Binder mutations against a DUF1573 domain-containing protein from Lewinella sp. 4G2

The target is a DUF1573 domain-containing protein from Lewinella sp. 4G2.

Target sequence: MLFALLLTVISWSQQADLPVQWVGNKDVVLGTIPRGEDHTITYQFRNLTDGPLLIENVRTSCGCTSSDWEERPVAPDSFGSINVTYDSTKRGYFRKNVKVFFVGHRGGHRLSLSGFVE

Starting minibinder sequence: GSSYYSEEALRLFRELLRYMRRAGMSDREARDLLRRARRASYEELMEMIYYLYRYYRRYRRRGGAAAARRRRRQ

Backbone model:
């Protein structure tokens, strides 16, 4: 009993806290989309930290993908969003990665969008 | 006051100053801004964070990092 409690406490203290909780699916599937139309997807996150949160950068896997987001800090327990726009000029299957970095936090958060351009 | 959120907001402000230092802000400017931030109310600090962040993003988009590098090569 006592050893199990100690192991539990140690395990909790070593677990890294994530700064955000992503709302909904991090991997968005657009299905079949017509060629030449811009498509915008909104990813939402909840700020799990105890302070205001800002996006440091959003990296996309190609120039056919762009991003924009609100520049005001996201308060604790509040929601932020990232708009990602895909330029569907190339026919066929696509899968694009989007990586989000937060100011003062290590590591990137991977999101994706995929579909088929006809 | 002594709001726990004010301490975390100061931490964020300090992180943004590090980015601004890399973009060419002087030590004196950064210290002056931090001094002001330490005396600010939470609401004032949040506005300071917002303006500094917007400035940084706009500066990067206009090639401010390239301009800062040219100045350092003198």
């Amino acid at each position: 009993m006592l050893f199990a409690l100690l192991l539990t406490v140690i395990s909790w203290s070593q677990q890294a806290d994530l700064p955000v909780q992503w709302v909904g699916n991090k991997d968005v599937v657009l299905g079949t989309i017509p060629r030449g139309e811009d498509h915008t997807i909104t990813y939402q996150f909840r700020n799990l930290t105890d302070g205001p949160l800002l996006i440091e950068n959003v990296r996309t896997s190609c120039g056919c993908t762009s991003s924009d987001w609100e520049e005001r800090p996201v308060a604790p327990d509040s929601f932020g969003s990232i708009n990602v726009t895909y330029d569907s000029t190339k026919r066929g299957y696509f899968r694009k990665n989007v990586k989000v970095f937060f100011v003062g936090h290590r590591g990137g958060h991977r999101l994706s969008l995929s579909g088929f351009v006809e | 006051g002594s709001s726990y959120y004010s301490e975390e907001a100061l931490r964020l402000f300090r992180e943004l100053l590090r980015y601004m230092r890399r973009a060419g802000m002087s030590d004196r400017e950064a210290r002056d801004l931090l001094r002001r931030a330490r005396r600010a109310s939470y609401e004032e600090l949040m506005e300071m964070i917002y303006y500094l962040y917007r400035y940084y993003r706009r500066y990067r988009r206009r090639g401010g990092a390239a301009a800062a590098r040219r100045r350092r090569r003198q």

Both the structures and the outcomes described here were computed, by predicting each complex and judging its binding interface; none of them was measured.

The first round combined two mutations in the binder's helix 3, M46F and R57A. The double mutant was a far poorer predicted binder, so the starting design remained the parent sequence. Phe46 kept Met46's contacts with target Pro52 and Pro73 and added Ala75. Arg57, however, had paired its charge with target Glu71 and lain against Trp69, while Ala57 only grazed Glu71. The binder also shifted on the target, and its Tyr19 lost Val103. The missing positive charge beside Glu71 probably contributed, though the pair was not separated.

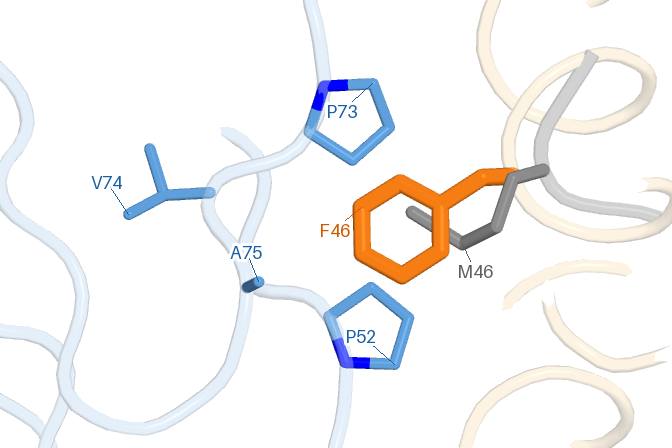
Close-up of M46F, with the old side chain in gray, the new one in orange and target residues Pro52, Pro73, Val74 and Ala75 in blue. In every panel, a dashed line is a polar contact in that particular model; the description keeps to bonds found in a majority of the models.

Round two moved to helix 1 with Y5D and A9V. This was a poorer predicted binder, and the parent sequence did not change. Tyr5 had rested on target Asp50 and Pro76; Asp5 kept only a slight contact with Asp50. Val9 still sat against Pro52, as Ala9 had. Elsewhere, binder Tyr19 lost its hydrogen bond to Glu56. A likely factor is that Asp5 gave up a broad aromatic surface and placed a negative charge near another one.

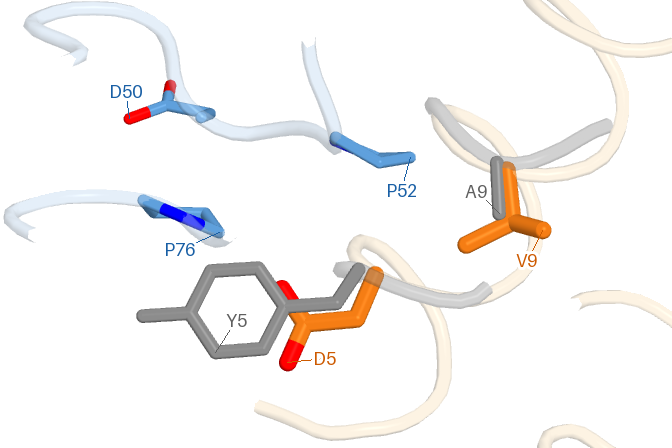
Close-up of Y5D and A9V near target residues Asp50, Pro52 and Pro76.

Next came two tyrosine replacements, Y5N in helix 1 and Y50N in helix 3. Together they made a poorer predicted binder, and the parent sequence was kept. Asn5 had no lasting contact with the target. Asn50 only brushed Glu71 and Arg72, where Tyr50 had packed firmly. Binder Leu16 also lost Leu54 and Val103, and Glu47 lost its salt bridge with Arg72. Asparagine is smaller than tyrosine and has no ring, which may explain the thinner contact at both sites.

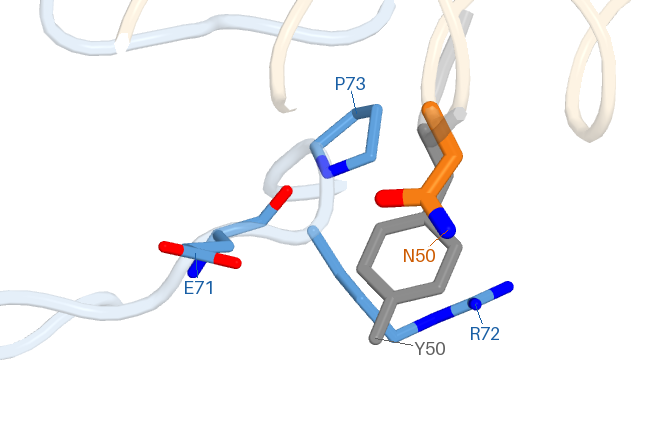
Close-up of Y50N near target residues Glu71, Arg72 and Pro73.

The fourth round paired E8Q in helix 1 with M46L in helix 3. The result was a better predicted binder, and it became the new parent sequence. Gln8 touched the same target residues as Glu8 had, Asp50 and Gly51. Leu46 kept Pro52 but gave up Pro73. Glutamine carries no charge, so one plausible benefit is less repulsion from Asp50. The round could not show how much each mutation contributed.

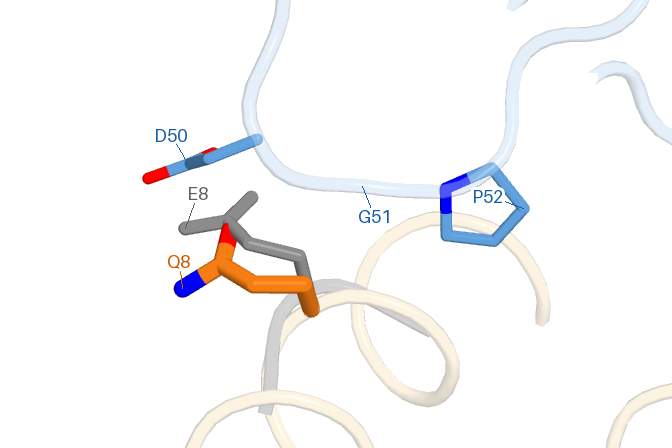
Close-up of E8Q near target residues Asp50, Gly51 and Pro52.

From this new parent, L16D in helix 1 was tried with Y53F in helix 3. The pair was a far poorer predicted binder and was not carried forward. In the parent, Leu16 packed on target Val103. Tyr53 packed on Leu54, Ile55 and Glu71, and its side chain hydrogen-bonded to Trp69 and to the backbone of Ile55. The variant was no longer placed reliably on the target, so its own contacts cannot be read. A charged aspartate facing greasy Val103 is a reasonable suspect, but Y53F may have mattered too.

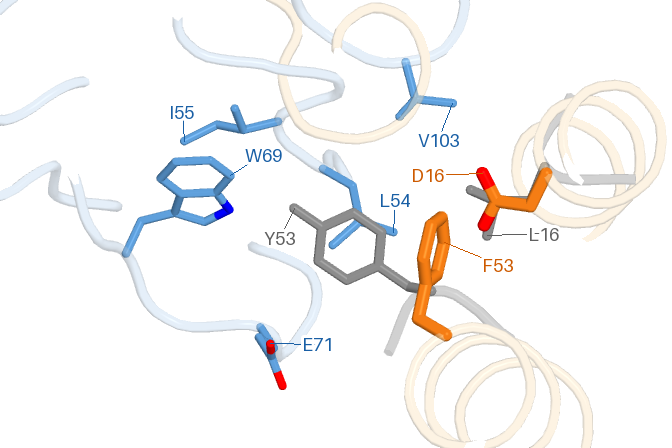
Close-up of Y53F and L16D, with the variant laid onto the earlier design's pose, near target residues Leu54, Ile55, Trp69, Glu71 and Val103.

Round six tested Y50L and R54H, both in helix 3. Again the outcome was a far poorer predicted binder, and the parent sequence stood. Leu50 still packed on target Glu71 but lost Arg72. His54 stayed against Glu71 with a hydrogen bond in place of Arg54's salt bridge. Binder Arg57 also lost its links to Asp68 and to the backbone of Trp69. Losing the aromatic ring beside Arg72 may be part of the cause, although the two mutations were not tested apart.

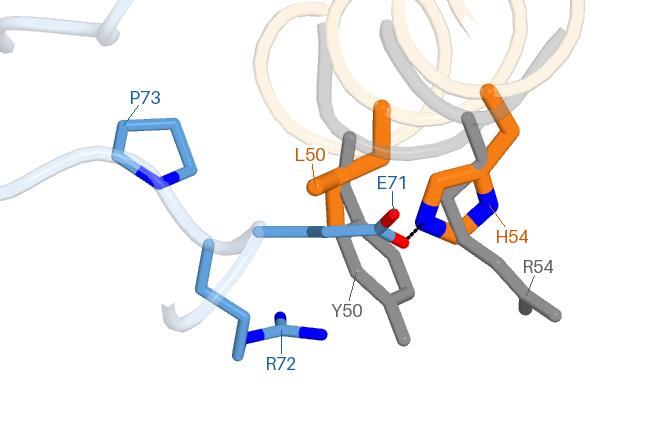
Close-up of Y50L and R54H near target residues Glu71, Arg72 and Pro73.

Then Y53W was combined with R60I, also in helix 3. The double mutant was about as good a predicted binder as the parent sequence, which was retained. Trp53 kept Leu54 and the hydrogen bond to the backbone of Ile55, and it gained Glu56 and Val103 while losing Trp69 and Glu71. Ile60 dropped Arg60's contact with Asn57. Binder Arg54 let go of Glu71, but Arg61 gained a hydrogen bond to the backbone of Glu56. Tryptophan is also large, aromatic and able to hydrogen-bond, which may be why the exchange was tolerated.

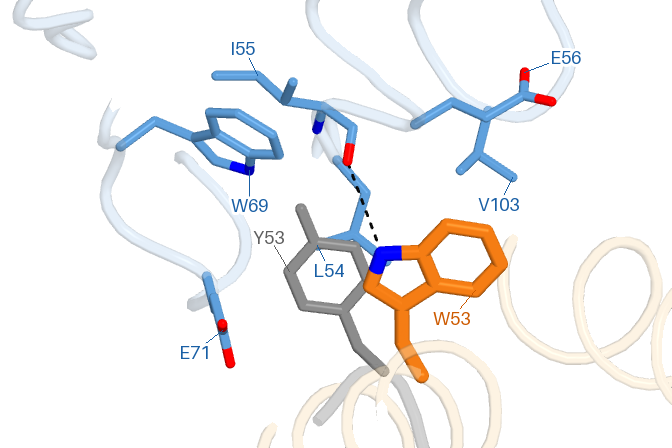
Close-up of Y53W near target residues Leu54, Ile55, Glu56, Trp69, Glu71 and Val103.

Round eight placed Y4K in helix 1 and R57I in helix 3. It gave a poorer predicted binder, leaving the parent sequence in place. Lys4 still lay against target Asp50 but lost Tyr4's hydrogen bond to it. Arg57 had held salt bridges with Asp68 and Glu71 and a hydrogen bond to the backbone of Trp69; Ile57 made only faint contacts. An uncharged side chain cannot pair with those two acids, a likely part of the loss here as with R57A.

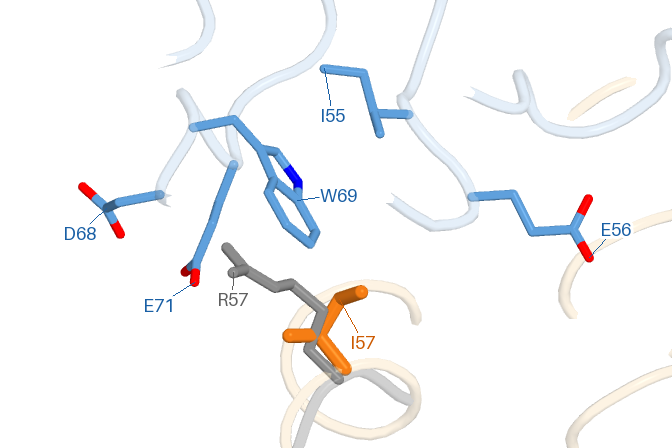
Close-up of R57I near target residues Ile55, Glu56, Asp68, Trp69 and Glu71.

Two neighboring contact positions in helix 3 changed together in the following round, Y53I and R54W. This was a far poorer predicted binder, so the parent sequence was kept. Tyr53 had packed on target Leu54, Ile55 and Glu71 and hydrogen-bonded to Trp69, while Arg54 had paired with Glu71. The prediction gave no dependable placement for the mutant, so no new contacts can be listed. Isoleucine has neither an aromatic ring nor a hydrogen-bonding group, which may have hurt at position 53.

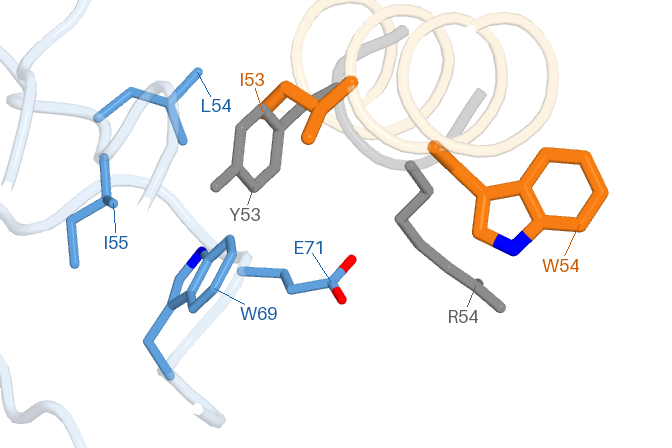
Close-up of Y53I and R54W near target residues Leu54, Ile55, Trp69 and Glu71.

Round ten joined E15N in helix 1 to L46E in helix 3. As a predicted binder it was about level with the parent sequence, which carried on. Asn15 only skimmed target Val103 and Gly104, where Glu15 had packed on Gly104. Glu46 lost Pro52 and came just within reach of Arg72. At the same time, binder Tyr5 gained Gly51 and Pro52, and Leu12 gained Pro73. Those new contacts may have offset the losses.

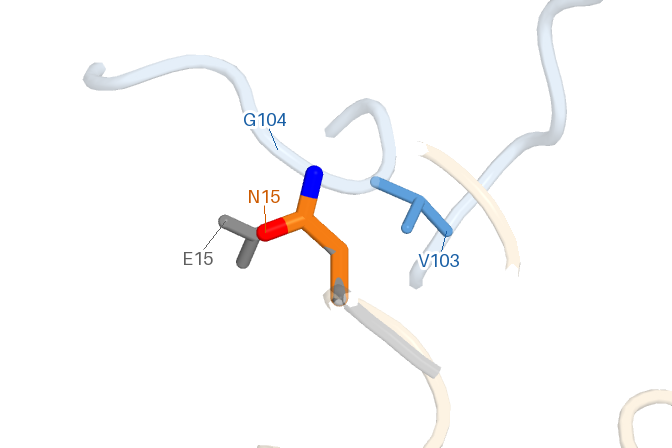
Close-up of E15N near target residues Val103 and Gly104.

S6F and E15I, both in helix 1, made up the next round. They gave a better predicted binder, which replaced the parent sequence. Neither Ser6 nor Phe6 had a lasting contact with the target. Ile15 packed on Val103, whereas Glu15 had packed on Gly104. Binder Arg57 lost its links to Asp68 and to the backbone of Trp69, yet the prediction still improved. Two greasy side chains meeting at Val103 offer a plausible reason, though S6F was not tested alone.

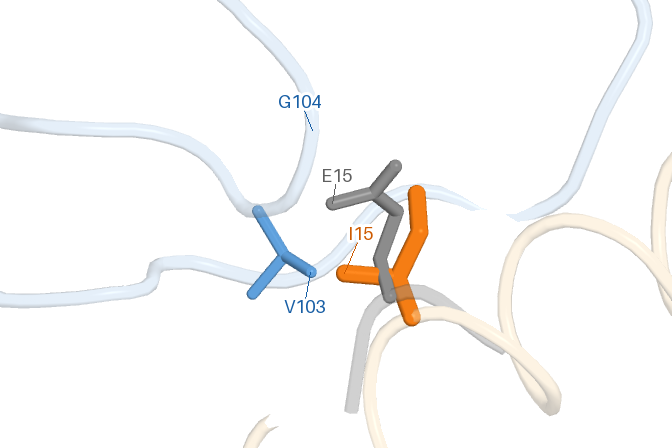
Close-up of E15I near target residues Val103 and Gly104.

With that parent, Q8L in helix 1 was tried alongside A30I in helix 2. The outcome was essentially unchanged, an equally good predicted binder, and the parent sequence stayed. Leu8 rested on target Asp50 and Gly51 just as Gln8 had. Position 30 had no lasting contact before or after. The unchanged contacts fit the flat result.

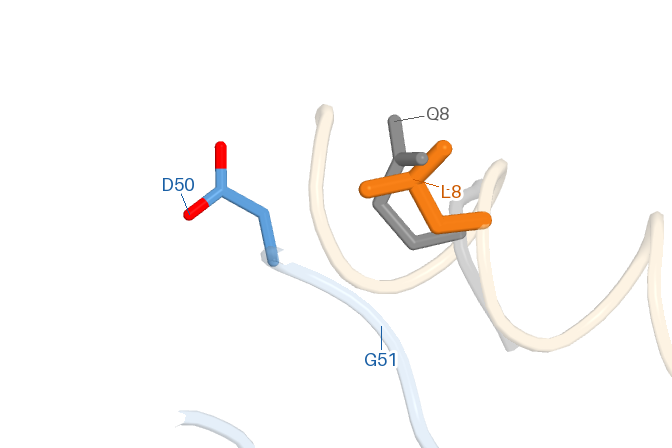
Close-up of Q8L near target residues Asp50 and Gly51.

Round thirteen changed two residues outside the interface: G1S in the loop at the start of the chain and A67V in helix 4. The double mutant was neither a better nor a poorer predicted binder to any clear degree, and it was not adopted. None of the four side chains, old or new, held a lasting contact with the target, so little effect would be expected.

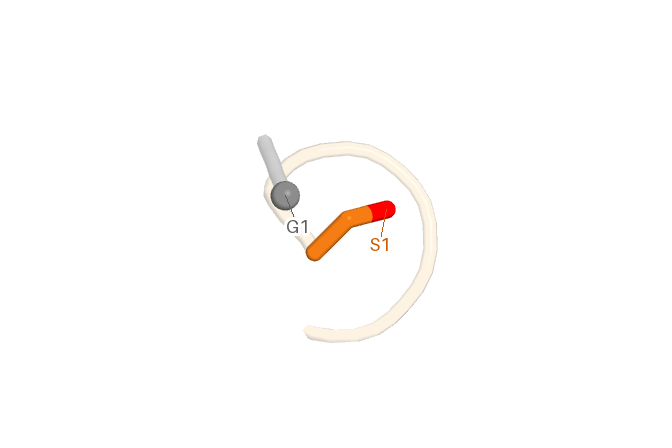
Close-up of G1S, with no target residue close enough to be drawn.

Q8L returned in round fourteen, this time with R62S in helix 3. Once more the predicted binder was about equal to the parent sequence, which was kept. Leu8 again covered target Asp50 and Gly51, and position 62 lacked a lasting contact with either residue. Position 8 seems able to hold this contact with a polar or a greasy side chain.

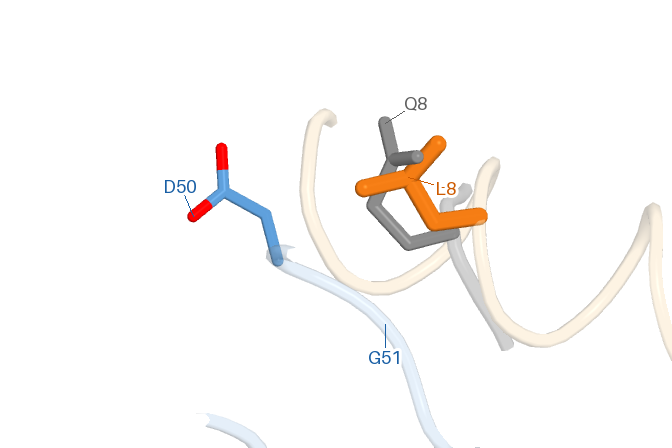
Close-up of Q8L, here tested with R62S, near target residues Asp50 and Gly51.

The following round put Q8R together with I15E, both in helix 1. It was a poorer predicted binder, and the parent sequence remained. Arg8 kept target Asp50 and Gly51 and added a salt bridge with Asp50. Glu15 moved contact from Val103 back to Gly104. Binder Leu16 gained Val103 and Arg60 gained Asn57, but these did not rescue the prediction. Losing greasy Ile15 from Val103 is a likely contributor.

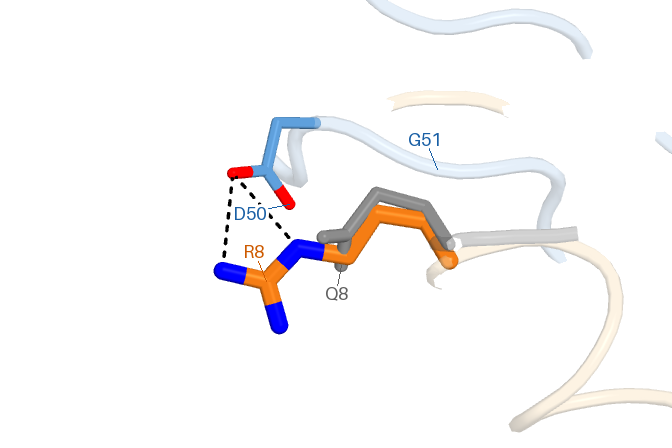
Close-up of Q8R near target residues Asp50 and Gly51.

Round sixteen brought L16V in helix 1 and R54Q in helix 3. The pair was about as good a predicted binder as the parent sequence, which was not replaced. Val16 made the same light contacts with target Leu54 and Val103 as Leu16. Gln54 stayed on Glu71, with a hydrogen bond replacing the salt bridge. Binder Tyr53 moved its contacts from Ile55 and Trp69 toward Glu56 and Val103. Both replacements preserved much of the original character, greasy at 16 and polar at 54, which may explain the tolerance.

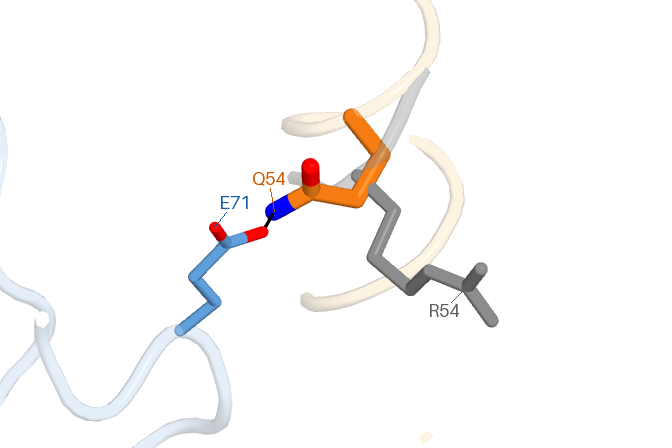
Close-up of R54Q near target residue Glu71.

L16F in helix 1 and Y53I in helix 3 were then tested together. They made a far poorer predicted binder, and the parent sequence held. Leu16 had touched target Leu54 and Val103 lightly, while Tyr53 had packed on Leu54, Ile55 and Glu71 and hydrogen-bonded to Trp69. No trustworthy placement emerged for the mutant, so the contacts cannot explain the drop in detail. The loss of Tyr53's ring and hydrogen-bonding group is a plausible factor, as it was when Y53I accompanied R54W.

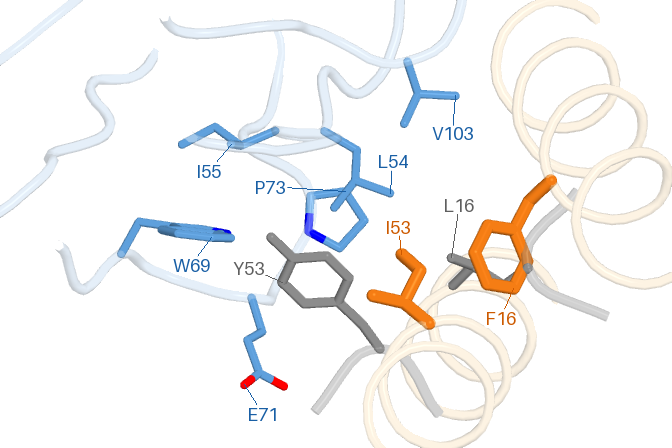
Close-up of Y53I and L16F near target residues Leu54, Ile55, Trp69, Glu71, Pro73 and Val103.

Round eighteen combined Q8L with L12S, both in helix 1. This was a poorer predicted binder, and the parent sequence was left as it was. Leu8 kept target Asp50 and Gly51. Leu12 had packed on Pro52, Leu54 and Val103, but Ser12 barely reached Pro52. Since Q8L had made little difference in two earlier pairings, L12S is the likelier cause: serine is small and polar, and covers less of this greasy patch.

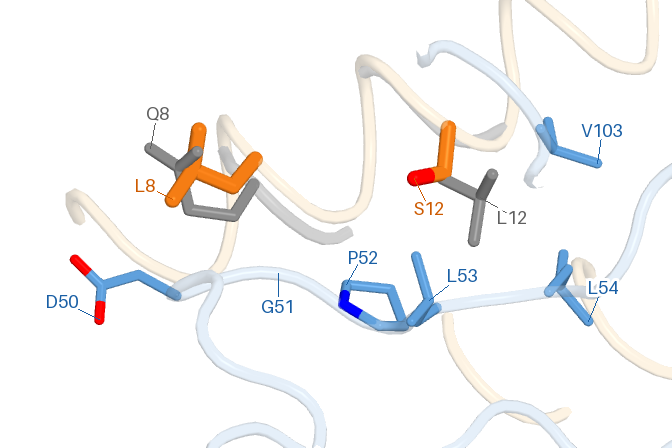
Close-up of Q8L and L12S near target residues Asp50, Gly51, Pro52, Leu53, Leu54 and Val103.

The best design overall was the parent sequence from round eleven, carrying S6F, E8Q, E15I and M46L. It was a far better predicted binder than the starting design.

Final minibinder sequence: GSSYYFEQALRLFRILLRYMRRAGMSDREARDLLRRARRASYEELLEMIYYLYRYYRRYRRRGGAAAARRRRRQ

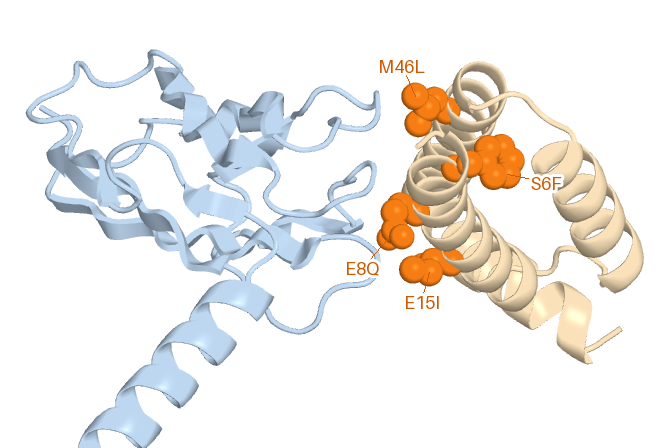
The whole final complex, with the target in pale blue, the binder in pale orange and the side chains that differ from the start shown as orange spheres.

For this target, the predictions favor a binder with two contacting helices. On helix 1, greasy side chains suit positions 12 and 15, where they meet Pro52, Leu54 and Val103. Position 16 tolerated valine in place of leucine, while aspartate and phenylalanine appeared only in failed pairs. Tyrosine is the safer choice at position 5, and position 8 accepts glutamine or leucine beside Asp50.

On helix 3, the predictions favor a large aromatic residue that can hydrogen-bond at position 53, near Leu54 and Ile55, and tyrosine at 50 against Glu71 and Arg72. Arginine looks valuable at 57, facing Glu71. Position 54 is more flexible, since glutamine kept contact with Glu71. Position 46 allowed several side chains, so its preference is unclear.

The changes to avoid are small or polar residues at 12, isoleucine at 53 and uncharged residues at 57. Most of these mutations were tested in pairs, so each remains a predicted tendency and not an isolated effect.